# Variants of a minibinder against an HPt domain-containing protein

The target was a histidine phosphotransfer (HPt) domain-containing protein from an unclassified bacterium. Its binding site was mostly helical, combining an acidic stretch interspersed with hydrophobic side chains and a second surface of mixed polarity.

Target sequence: MSVETSTVESVLNLAEAMSNLDGDTELLQEIMEIFLETAEGQLAAIQSGIEAGDVKQVAVDAHGMKGGASNFCARNFVNCALKLELKAKEGNLDGAQELLDNMQEAFRELQEVATFINWDEVEKNWNN

Starting sequence of the 91-residue minibinder: SLAEALQEVVDEAVGKMDEVLDELKADPGVTPKVYRKAKKLKRVISGQLDDWAEELEGEDDPDDAIEQMKMLAPQYLKTFRKAVDRFVRKQ

The two are predicted to dock like this:
């Protein structure tokens, strides 16, 4: 087991994600690409919500990103999004900026790990 | 009830995804593989919409919960349409 495989599994549970999609590697890759393409805009919307004191927008947007990332079993990102969502649901945004910063860092980690995914190997492992 | 109103928003979005699937099924330029992939994606997105409806059912303000659902569902539908367009383009 390589170091990269261990690092990927700490960020993405690709085996579980493939199981949820009945082994459709192309679909998994496509929904991940769409998430990554739209995530920066969604994170920017959360940032604006924090600056405006809009508790509802922050909670809704964080929940939405949590759901999206759950499709790839991106555990760390999902946990960061959950923490921000729960904070916003408390009815105040005290400390929300730090939680968003953590979420943005988790997103950058997801982006980086995504560049190391060998989709041919993911499909091969599913078929074995 | 709030649950019923939220479900109506979900059903509307699901219905629009079904319309897209009907168009794909009728299009001789769309392979069965692309059609099956689009059906799987509808299942995923429908699950996400169901999760939202369940979450928002717990909101204290029903009108606010319904408004939130109406803001979110079009975003999920847009994601579905974008993905389906990619599937067709790449076949």
């Amino acid at each position: 087991m390589s170091v990269e495989t261990s690092t990927v599994e700490s960020v993405l549970n690709l085996a579980e994600a493939m199981s949820n999609l009945d082994g459709d590697t192309e679909l998994l890759q496509e929904i991940m690409e769409i998430f990554l393409e739209t995530a920066e805009g969604q994170l920017a919307a959360i940032q604006s919500g924090i600056e405006a004191g809009d508790v509802k927008q922050v909670a809704v947007d964080a929940h939405g990103m949590k759901g999206g990332a759950s499709n790839f079993c991106a555990r760390n990102f999902v946990n960061c999004a959950l923490k921000l969502e729960l904070k916003a649901k408390e009815g105040n945004l005290d400390g929300a900026q730090e939680l968003l910063d953590n979420m943005q860092e988790a997103f950058r980690e997801l982006q980086e790990v995504a560049t190391f995914i060998n989709w041919d190997e993911v499909e091969k492992n599913w078929n074995n | 009830s709030l649950a019923e109103a939220l479900q109506e928003v979900v059903d509307e979005a699901v219905g629009k995804m079904d319309e897209v699937l009907d168009e794909l099924k009728a299009d001789p330029g769309v392979t069965p593989k692309v059609y099956r992939k689009a059906k799987k994606l509808k299942r995923v997105i429908s699950g996400q919409l169901d999760d939202w409806a369940e979450e928002l059912e717990g909101e204290d303000d029903p009108d606010d919960a319904i408004e939130q659902m109406k803001m979110l569902a079009p975003q999920y539908l847009k994601t579905f349409r974008k993905a389906v367009d990619r599937f067709v383009r790449k076949q």

All structures and binding outcomes were computed, and none was measured. Each trial changed the best binder so far, called the parent sequence, and was compared with it. Residues belong to the binder unless identified as the target's.

1. Judged against the parent sequence, the Leu41Gly + Phe87Tyr variant had a looser predicted hold on the target. Both original side chains had rested against target Leu27, and Phe87 also against target Glu30. The variant could not be placed reliably on the target, so its contacts were unknown, and neither change could be blamed alone.

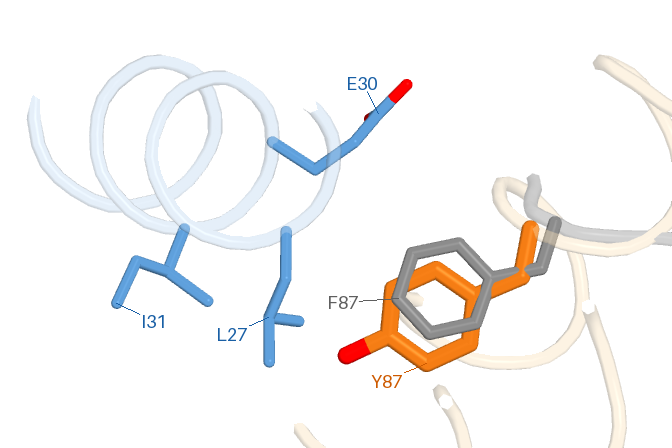
Phe87Tyr near target Leu27, Glu30 and Ile31, with the variant overlaid on the parent's pose (old side chain gray, new orange, target residues blue). Only one of the repeated predictions is pictured each time, with dashes for its possible hydrogen bonds; the text follows the consensus of the predictions, so the two can differ.

2. The Phe87Ser variant looked like a worse binder than the parent sequence in the predictions. Serine only grazed target Glu30 and lost the ring's contact with target Leu27, suggesting that this position needed more nonpolar bulk.

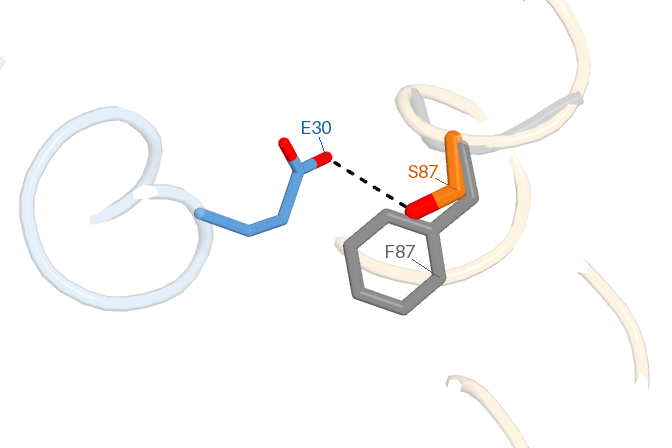
Phe87Ser beside target Glu30, with the parent overlaid on the new pose.

3. Following Gln68Met, the complex showed improved predicted binding, and the change was kept. Both side chains lay against target Val60 from helix 3, but nonpolar methionine probably suited valine better than an amide did. The gain came despite the loss of a salt bridge between Arg86 and target Glu30.

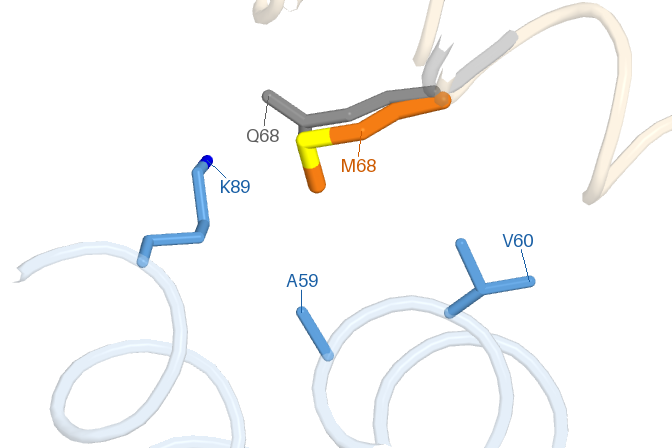
Gln68Met near target Ala59, Val60 and Lys89, with the parent overlaid on the new pose.

4. The modelled hold of Lys37Leu + Phe87Leu was firmer than that of the parent sequence, and both changes were carried forward. Position 37, in helix 2, gave up salt bridges to target Glu26 and Glu30 and lay against target Glu26 and Leu27. Leu87 retained only the contact with target Glu30. Elsewhere, Val44 met target Ile31 and Arg86 regained its lost bridge. The contributions of the two leucines were not separated.

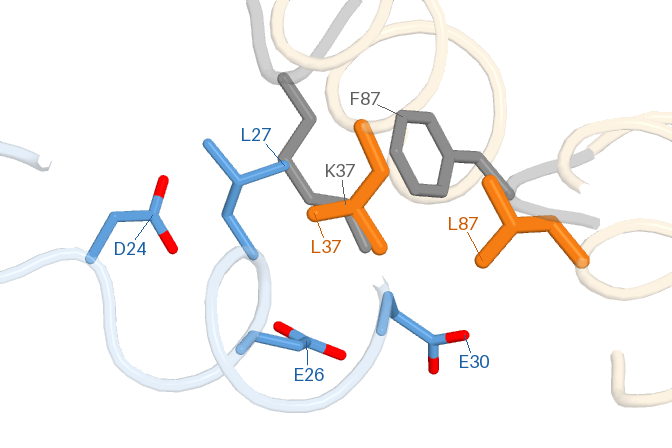
Lys37Leu + Phe87Leu with target Asp24, Glu26, Leu27 and Glu30.

5. Leu37Trp + Met68Trp was predicted to be a far worse binder than the parent sequence. Trp37 added a hydrogen bond to target Asp24, while Trp68 extended beyond target Lys56 and Val60 to Ala59 and Lys89. However, Glu55 lost its salt bridge to target Lys89, and Val44 left target Ile31. One or both bulky rings may have disturbed the surrounding fit.

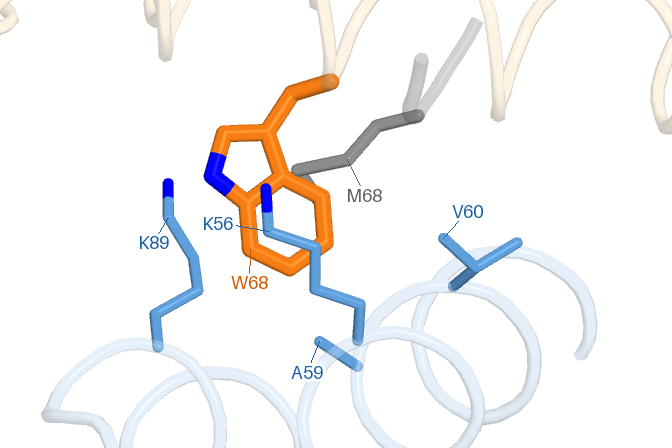
Met68Trp among target Lys56, Ala59, Val60 and Lys89.

6. After Leu37His, computed binding was greatly impaired. Histidine touched target Glu26 and Leu27 as leucine had, while other contacts were both gained and lost. The contacts did not explain so large a decline, although a ring may have been poorly suited to this position.

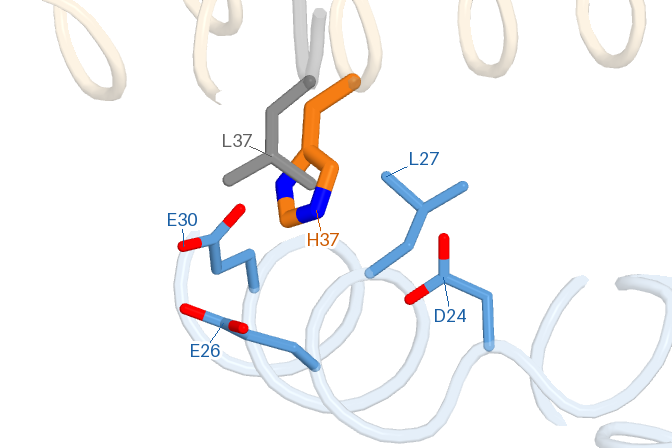
Leu37His with target Asp24, Glu26, Leu27 and Glu30.

7. Relative to the parent sequence, Arg86Glu gave a far looser predicted hold. Arginine had formed salt bridges from helix 3 to target Glu30, Glu33 and Glu37. Glutamate removed them and put a negative charge near target Glu30 and Glu37, most likely turning attraction into repulsion.

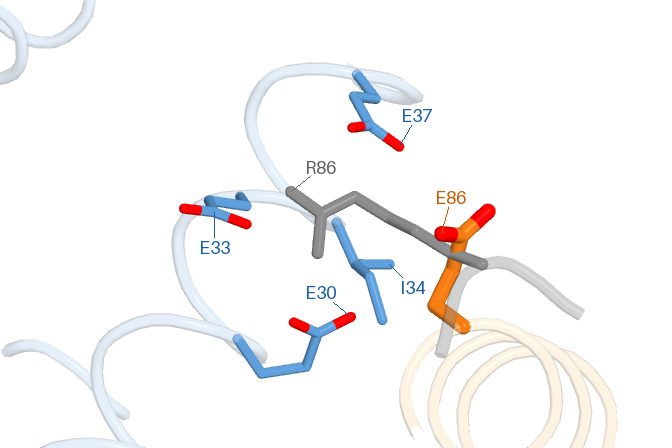
Arg86Glu facing target Glu30, Glu33, Ile34 and Glu37.

8. Trp52Tyr was modelled as a better binder and became the parent sequence. Either ring, projecting from helix 2, lay against target His63. With tyrosine, Gln48 gained a hydrogen bond to target Asn71 and Asp64 settled against target Lys56, so the smaller ring may have let other residues approach more closely.

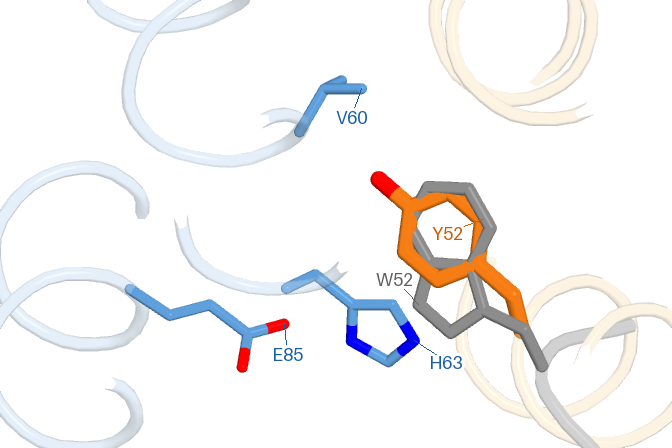
Trp52Tyr near target Val60, His63 and Glu85.

9. With Ala83His + Leu87His, the complex showed severely impaired predicted binding. Ala83 had scarcely reached the target, whereas His83 hydrogen-bonded to target Glu30 and Glu37. His87 added its own hydrogen bond to target Glu30. The binder shifted, however, losing links to target Asn71 and Lys56, and the new bonds apparently did not compensate.

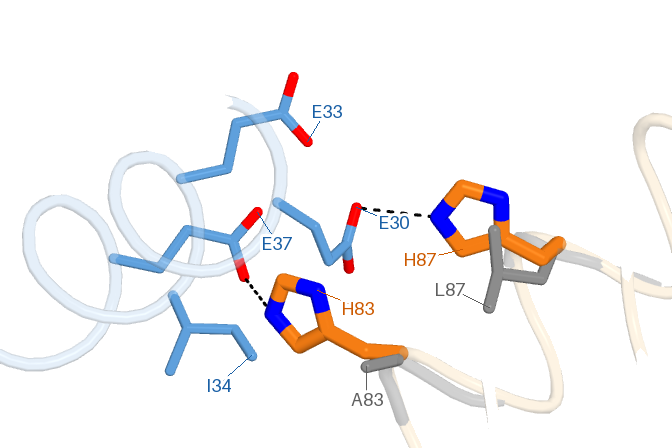
Ala83His + Leu87His with target Glu30, Glu33, Ile34 and Glu37, the parent overlaid on the new pose.

10. Lys82Leu had a firmer computed hold than the parent sequence and was retained. Lysine had only skimmed the target, whereas leucine packed against target Ile34, plausibly covering an exposed hydrophobic spot. Lys40 also gained a hydrogen bond to the backbone of target Leu21 and a salt bridge to target Asp22.

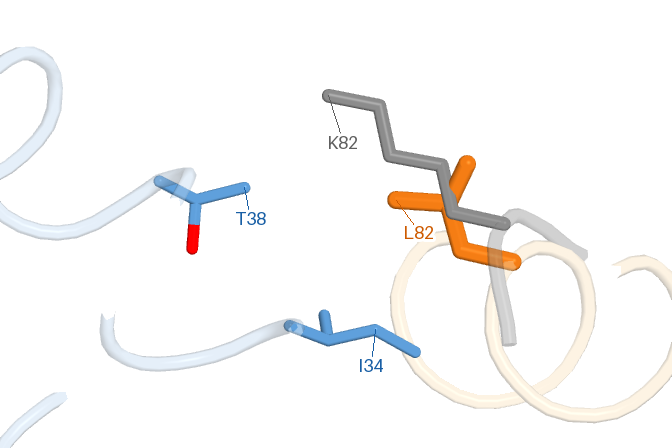
Lys82Leu beside target Ile34 and Thr38.

11. Lys40Ala + Glu59Ala looked neither better nor worse in predicted binding, so the parent sequence stood. Ala40 kept contact with target Leu27 but lost lysine's bonds to target Leu21, Asp22 and Asp24. Loop residue 59 lost a marginal contact with target Lys89. New interactions, including a salt bridge from Arg36 to target Glu26, may have offset these losses.

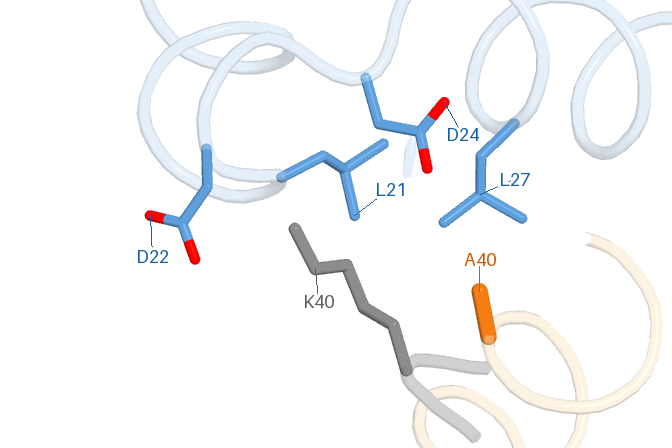
Lys40Ala with target Leu21, Asp22, Asp24 and Leu27.

12. Following Asp50Asn, modelled binding was essentially unchanged, and the change was not kept. Neither side chain at this helix 2 position made a lasting contact with the target, which probably explained why removing the charge mattered little.

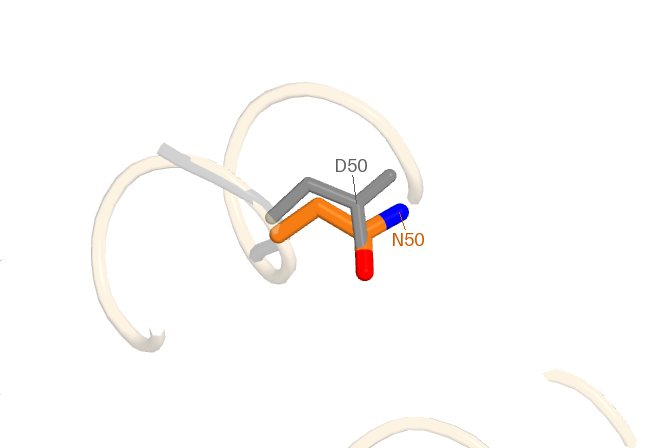
Asp50Asn, with no target residue near enough to be drawn.

13. The predicted hold of Leu37Gln was about as firm as that of the parent sequence, which stayed in place. Leucine had rested against target Asp24 and Glu26, and glutamine hydrogen-bonded to both. Polarity alone therefore seemed an unlikely cause of the earlier histidine result.

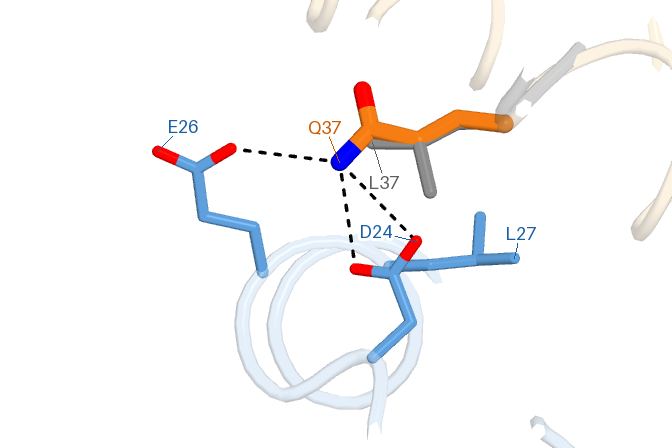
Leu37Gln near target Asp24, Glu26 and Leu27.

14. Lys40Phe + Tyr76Asn was computed to be a much worse binder than the parent sequence. Phe40 lay against target Leu21, Asp22 and Leu27 without lysine's polar bonds, and Asn76 lost tyrosine's light contacts with target His63, Gly64 and Gly67. Because losing Lys40 had been tolerated in trial 11, the new ring or the missing tyrosine was the likelier cause.

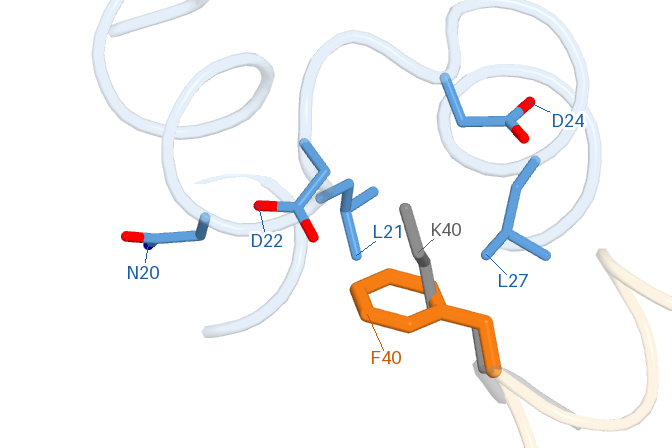
Lys40Phe among target Asn20, Leu21, Asp22, Asp24 and Leu27.

15. After Leu82Lys + Lys90His, predicted binding was about the same, and neither change was adopted. Lys82 largely withdrew from target Ile34, while His90 replaced salt bridges to target Glu30 and Glu33 with a hydrogen bond to the former. The contacts did not explain why reversing trial 10 carried no clear cost in this pairing.

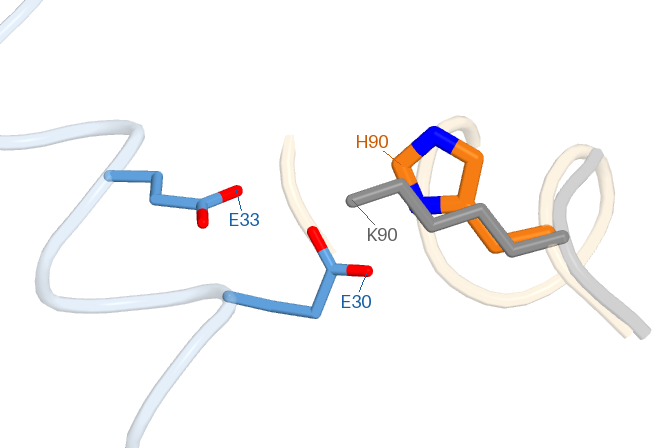
Lys90His facing target Glu30 and Glu33.

16. Compared with the parent sequence, Leu72Glu + Lys90Tyr had a looser modelled hold. Glu72 kept leucine's contacts with target Val60 and His63 and hydrogen-bonded to the latter, while Tyr90 retained none of lysine's interactions. Either placing a charge beside valine or losing the salt bridges could have been responsible.

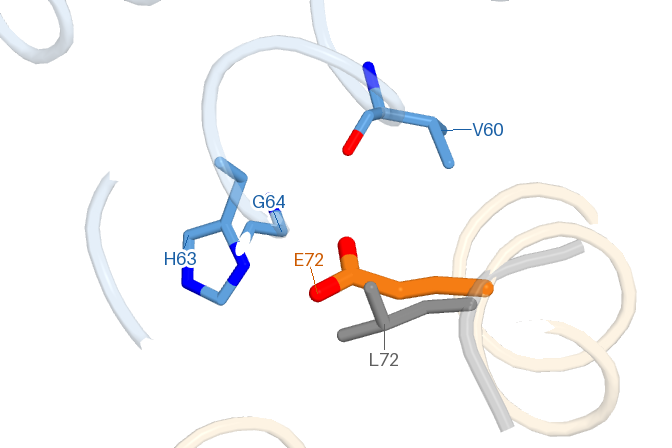
Leu72Glu near target Val60, His63 and Gly64.

17. Val44Ile + Ala83Ile was predicted to be a better binder than the parent sequence, and both changes were kept. Ile44, like valine, touched the target only lightly. Ile83 packed against target Ile31 and Ile34, where alanine had merely brushed the latter. Fuller hydrophobic packing was a plausible explanation, although neither change was tested alone.

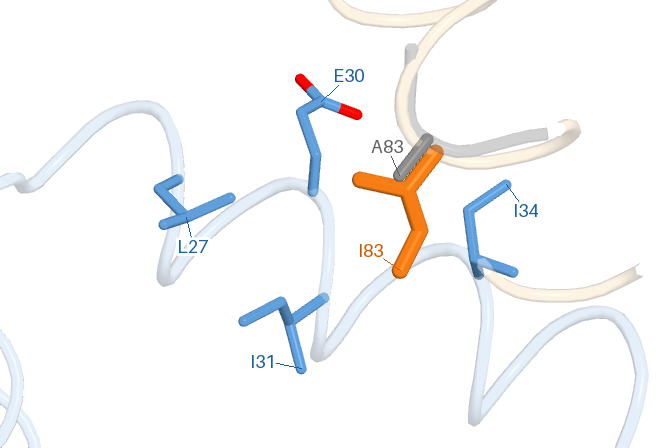
Ala83Ile with target Leu27, Glu30, Ile31 and Ile34.

The best design carried Lys37Leu + Val44Ile + Trp52Tyr + Gln68Met + Lys82Leu + Ala83Ile + Phe87Leu. Its interface was modelled with confidence, and its predicted binding was far better than that of the starting sequence.

Final sequence: SLAEALQEVVDEAVGKMDEVLDELKADPGVTPKVYRLAKKLKRIISGQLDDYAEELEGEDDPDDAIEMMKMLAPQYLKTFRLIVDRLVRKQ

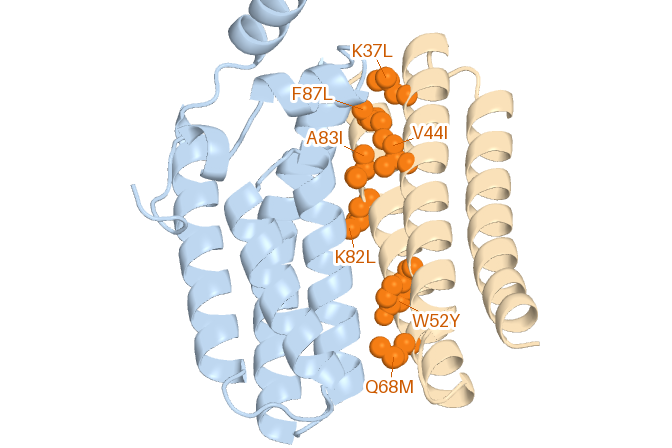
The final complex, with the target pale blue, the binder pale orange and side chains differing from the start as orange spheres.

Overall, the predictions favored a binder that covered the target's hydrophobic side chains and met its acidic stretch with positive charge. On helix 3, Arg86 faced target Glu30, Glu33 and Glu37, supported by the more replaceable Lys90. Nonpolar Leu41, Leu82 and Ile83 covered target Leu27, Ile31 and Ile34, with Leu87 alongside. On the second surface, the preferred residues were methionine at 68 against target Val60 and tyrosine at 52 against target His63. Position 37 accepted leucine or glutamine.

Single changes argued against an acid at 86, histidine at 37 and serine at 87. Paired changes, with less certain attribution, also disfavored large rings at 37, 40 and 68, histidines at 83 and 87, glycine at 41 and an acid at 72. Extra contacts or hydrogen bonds did not by themselves secure better predicted binding.